Side-chain swaps in an antibody Fv designed against cobyrinic acid A,C-diamide synthase

The target was this sequence from the cobyrinic acid A,C-diamide synthase of Enterobacteriaceae, possibly a single domain: MAIYAECGGLMYLGSTLEDSGGEIHQMANIIPGHSKMGKRLTRFGYCEAQAMQPTLLAVPGEIVRGHEFHYSDFIPETPAVMACRKVRDGRVLQEWAGGWQTGNTFASYLHVHFAQRPEMLQHWLAAARRVL

The starting binder was this antibody Fv: VH: DVQLQESGPSLVKPSQTLSLTCSVTGDFDTEIPWSWIRKFPGNRLEYMGYVESDGSATYNPSLKSRISITRDTSKNQYYLDLNSVTTEDTATYYCANLVGYYWGQGTLVTVSA VL: DIVLTQSPATLSVTPGNSVSLSCRASQSVLNEIHWYQQKSHESPRLLIKFYPLRLSGIPSRFSGSGSGTDFTLSINSVETEDFGMYFCQQVFQNPYTFGGGTKLEIK

The site centred on target strand residues R85 to A97, together with the P76–A80 segment and the loop residue M52. Target residues carry no prefix here, whereas H: and L: mark the binder's heavy and light chains, each numbered sequentially. Acidic side chains in CDR-H1 paired with K86, R88 and R91, CDR-H3 lay against V92, Q94 and E95, and the light chain covered a largely nonpolar surface that included M52, P79, W96 and A97.

Every structure and binding effect described here was predicted by computation, not measured. Each mutant was made from, and compared with, the best design so far, called the reference.

The L:L30→I mutant was predicted to bind the target less tightly than the reference. The original leucine, in CDR-L1, rested against P76, E77, T78 and P79, but the mutant could not be placed reliably, so its contacts were unknown. Isoleucine is just as large and similarly nonpolar but branches nearer the backbone, which suggested that shape mattered here.

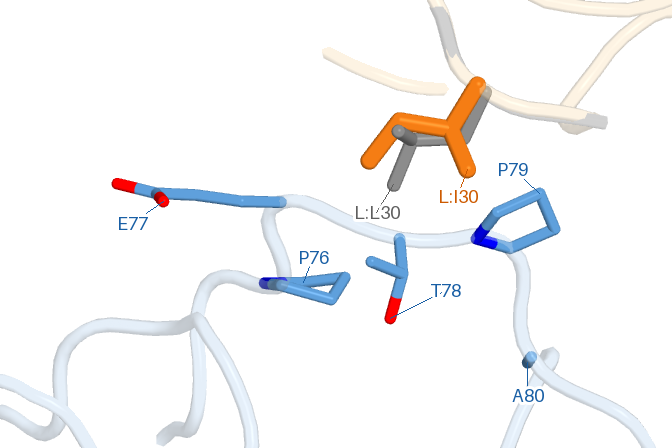
L:L30→I beside target P76 to A80, with the old side chain in gray, the new one in orange and target residues in blue. In every panel, a dashed line is a polar contact in that particular model; the text follows the consensus of the predictions, so the two can differ.

Given L:F92→G, in CDR-L3, the model expected diminished binding. The phenylalanine had only grazed P76, and the mutant had no dependable pose, so contacts explained little. The ring may have supported neighbouring binder residues, or glycine may have made the loop too flexible.

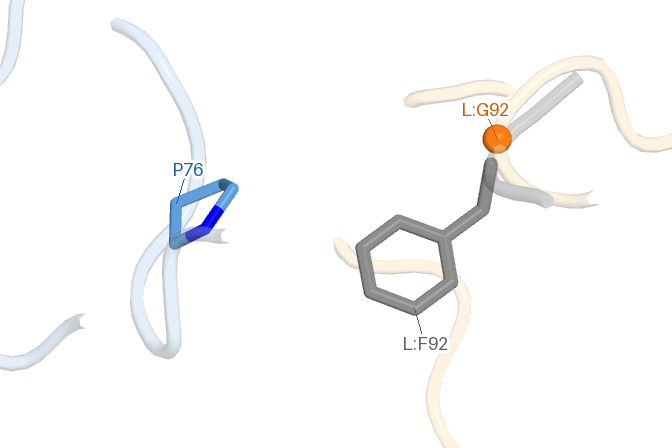
L:F92→G beside target P76.

The predicted outcome of L:L53→I, in CDR-L2, was a loss of binding. Leucine had leaned on M52, while the position of the isoleucine remained uncertain. Moving the branch point probably spoiled the fit against the methionine, and the starting design remained the reference.

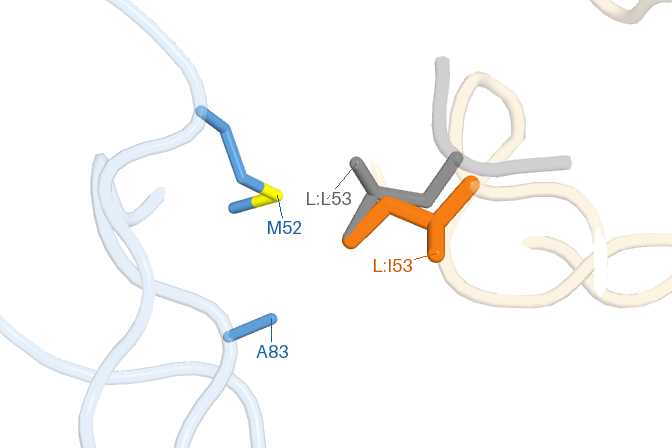
L:L53→I with target M52 and A83.

The H:P33→H mutant, in CDR-H1, looked like an improvement in predicted binding. Proline had brushed L93 and Q94, and histidine brushed only Q94, so direct contact did not account for the gain. Elsewhere, H:E52 formed a salt bridge with R40 and L:P52 settled against M52. Releasing proline's backbone constraint may have let the Fv seat itself differently. This mutant became the reference.

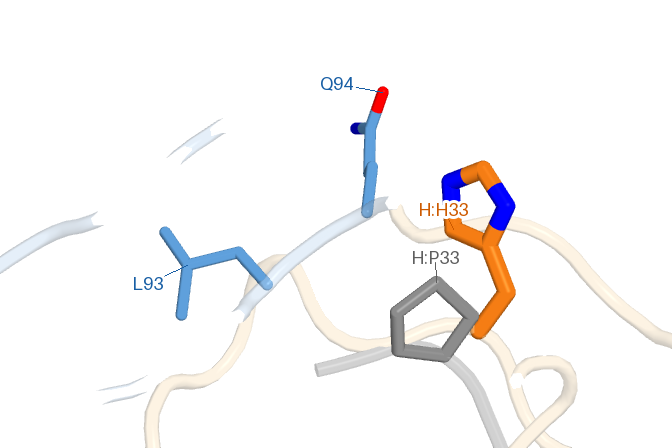
H:P33→H beside target L93 and Q94.

When H:Y101→F was introduced into CDR-H3, computed binding weakened sharply. Tyrosine had lain against V92 and formed a hydrogen bond to E95. No trustworthy pose emerged for the mutant, but phenylalanine lacks only the hydroxyl, so the bond to E95 was the likeliest loss. The tyrosine was kept.

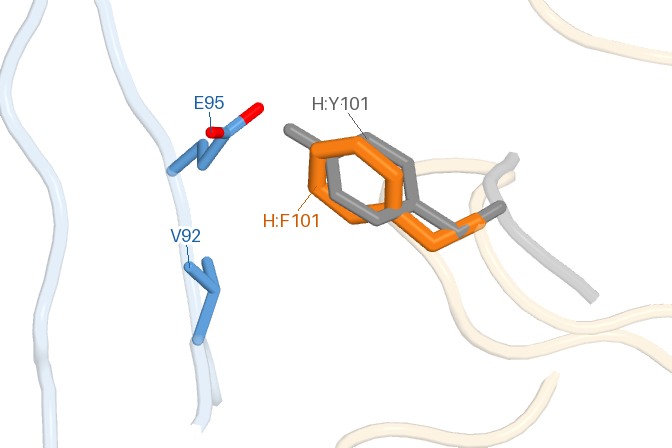
H:Y101→F with target V92 and E95.

The complex with the L:F50→L mutant was predicted to be far weaker than that with the reference. This CDR-L2 phenylalanine had touched M52, A83, E95, W96 and A97, bridging parts of the target that are distant in sequence. Leucine could not be located with confidence. Although also hydrophobic, it presumably could not cover the same surface as a broad, flat ring.

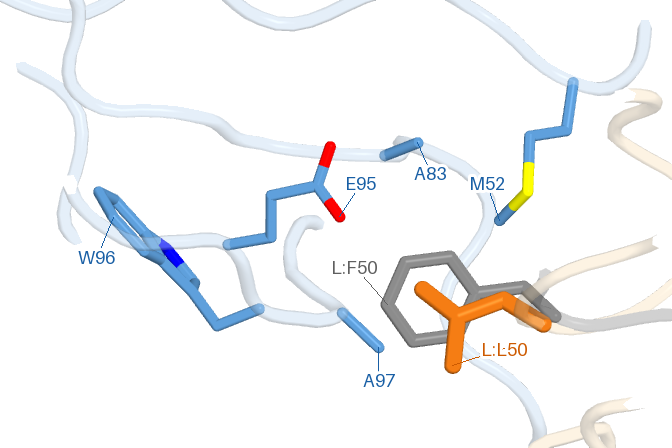
L:F50→L among target M52, A83, E95, W96 and A97.

Given L:L53→I again, now alongside H:H33, the model expected diminished binding. Leucine still contacted M52 in the reference, and the mutant again lacked a reliable pose. The heavy-chain swap had apparently not altered the preference for leucine.

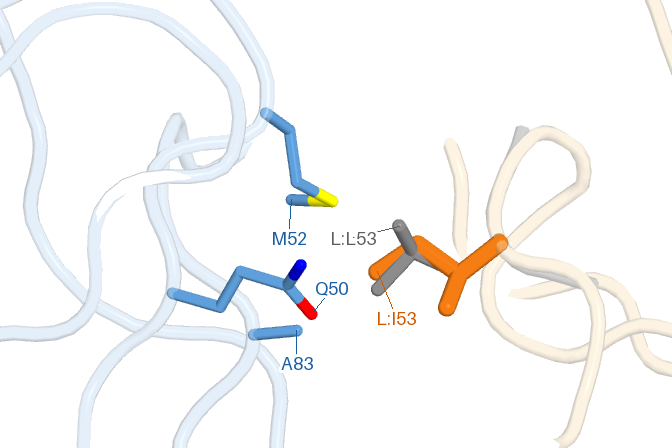
L:L53→I with target Q50, M52 and A83.

The computed outcome of L:N31→Y, in CDR-L1, was a large loss of binding. Asparagine had sat against P79 and hydrogen-bonded to the backbone of A80. The mutant's placement was uncertain, but a bulky ring would plausibly crowd a spot where a short amide could approach the main chain. The swap was discarded.

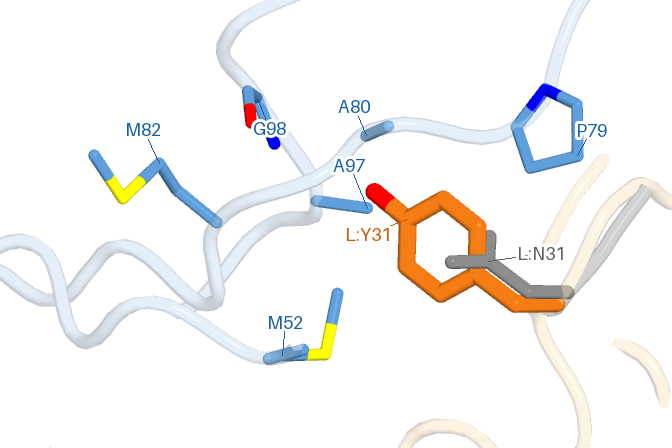
L:N31→Y, with the mutant laid onto the earlier design's pose, near target M52, P79, A80 and A97.

The L:L30→F mutant looked like a long step backward in predicted binding. No well-defined arrangement replaced the leucine's packing along P76 to P79. The larger, more rigid ring may not have fitted this segment, consistent with the shape preference suggested by isoleucine.

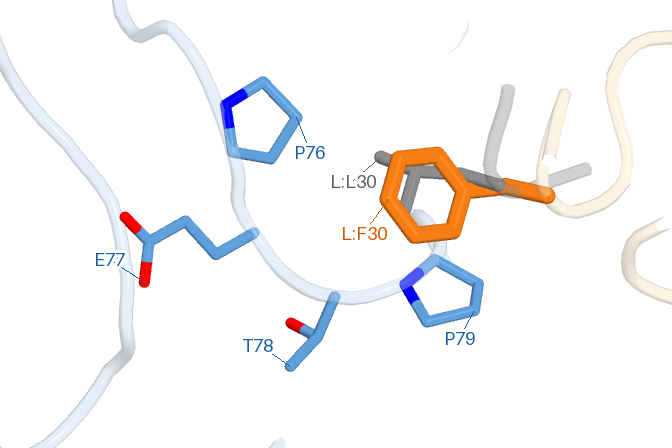
L:L30→F beside target P76, E77, T78 and P79.

When L:L30→S was introduced, modelled binding weakened greatly. This mutant also resisted placement, and a small polar serine would offer little surface to P76 and P79. With an isomer, a larger residue and a smaller one all faring worse, the position seemed to need both the bulk and the shape of leucine, which was retained.

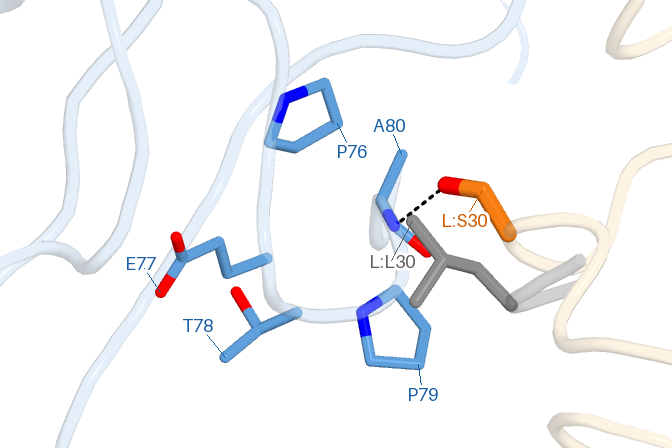
L:L30→S beside target P76 to A80.

The H:V99→N mutant, in CDR-H3, was predicted to bind more tightly than the reference. Valine had rested on Q94 and E95. Asparagine kept contact with E95 and added a hydrogen bond to its backbone, while elsewhere H:D29 lost its packing against R88. An exposed strand backbone offers polar partners that an amide can satisfy and a valine side chain cannot, which probably explained the gain. The new reference carried both H:H33 and H:N99.

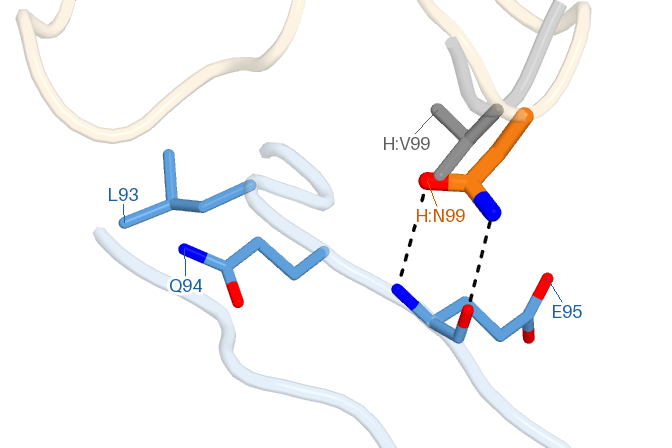
H:V99→N beside target L93, Q94 and E95.

Given L:E32→Y, in CDR-L1, the expected binding was diminished. Glutamate had touched A97, and tyrosine kept that contact, reached P76 and hydrogen-bonded to the A97 backbone. However, L:F50 and L:P52 both lost contact with M52. The ring may have shifted the light chain, making local contacts at the expense of more valuable ones, and the swap was not kept.

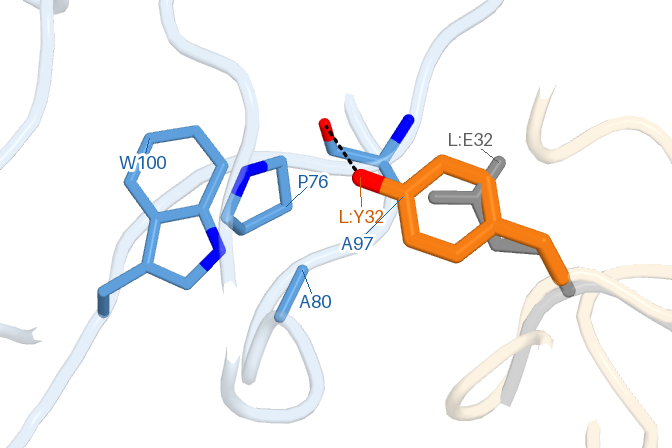
L:E32→Y with target P76, A80, A97 and W100.

The predicted outcome of H:S53→Y, in CDR-H2, was no real change in binding. Serine had made no persistent contact, whereas tyrosine reached the backbone of L41 with a hydrogen bond. Such a peripheral bond may only have repaid the cost of displacing water and immobilising the side chain. The reference kept its serine.

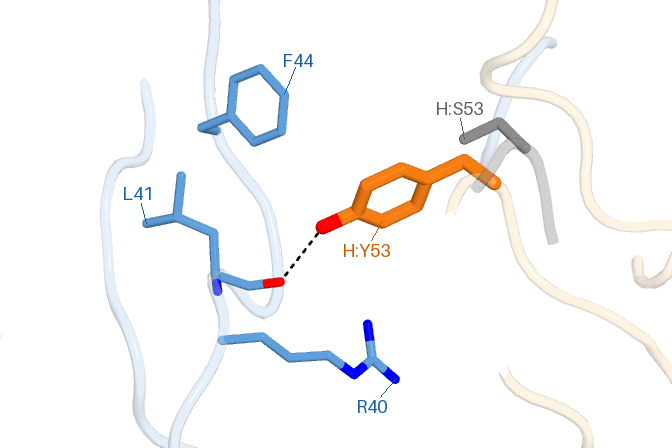
H:S53→Y near target R40, L41 and F44.

When L:P52→V was introduced into CDR-L2, computed binding improved. Valine lay against M52 as proline had, and the neighbouring L:Y51 now joined it. The salt bridge from H:E52 to R40 and the hydrogen bond from L:N31 to A80 were both lost. Replacing proline may have let the loop wrap more closely around the methionine, outweighing those polar losses. The swap was carried forward.

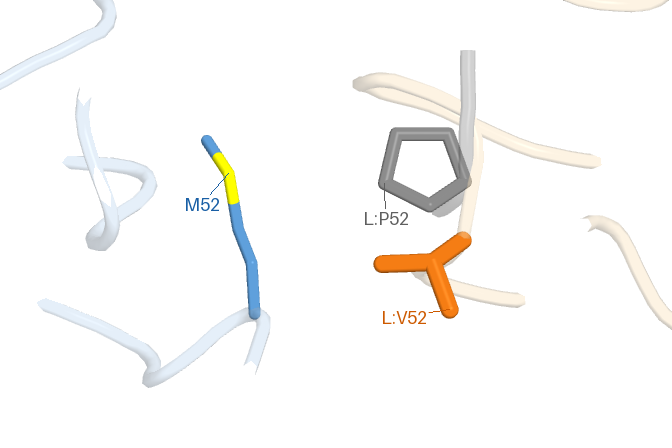
L:P52→V beside target M52.

The best design overall combined H:P33→H, H:V99→N and L:P52→V. It was predicted to bind far better than the starting Fv, although confidence in its modelled interface was only moderate.

Its sequence was: VH: DVQLQESGPSLVKPSQTLSLTCSVTGDFDTEIHWSWIRKFPGNRLEYMGYVESDGSATYNPSLKSRISITRDTSKNQYYLDLNSVTTEDTATYYCANLNGYYWGQGTLVTVSA VL: DIVLTQSPATLSVTPGNSVSLSCRASQSVLNEIHWYQQKSHESPRLLIKFYVLRLSGIPSRFSGSGSGTDFTLSINSVETEDFGMYFCQQVFQNPYTFGGGTKLEIK

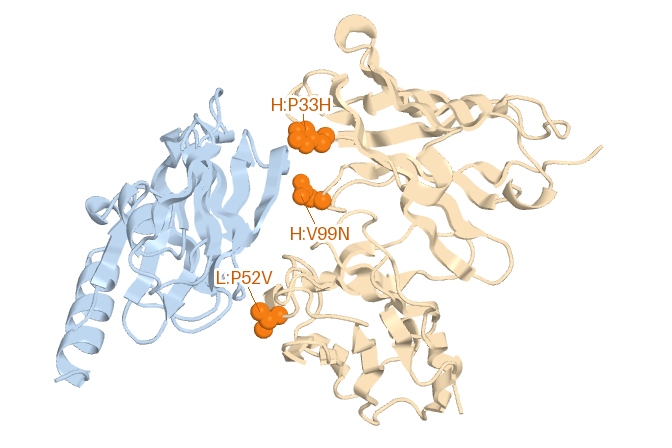
The whole final complex, with the target in pale blue, the binder in pale orange and the side chains that differ from the start as orange spheres.

Taken together, the predictions favoured a binder that met the target strand around E95 with well-placed polar groups. Tyrosine at H:101 supplied a hydrogen bond to E95, and asparagine at H:99 engaged the backbone of the same residue. Salt bridges also joined L:K49 to E95, and H:D27, H:D29 and H:E31 to the basic patch of K86, R88 and R91, although no swap tested them.

In the light chain, the predictions favoured closely fitted packing: an aromatic ring at L:50, leucine at L:30 against the P76–P79 segment, a compact asparagine at L:31, and valine at L:52 with leucine at L:53 around M52. Histidine at H:33, like valine at L:52, was preferred to proline, perhaps because it let other residues settle. The swaps to avoid were those that reshaped the two leucines, removed the H:Y101 hydroxyl or the rings of L:F50 and L:F92, or put tyrosine at L:31 or L:32. An added hydrogen bond was not enough by itself to improve predicted binding, least of all when packing around M52 was lost with it.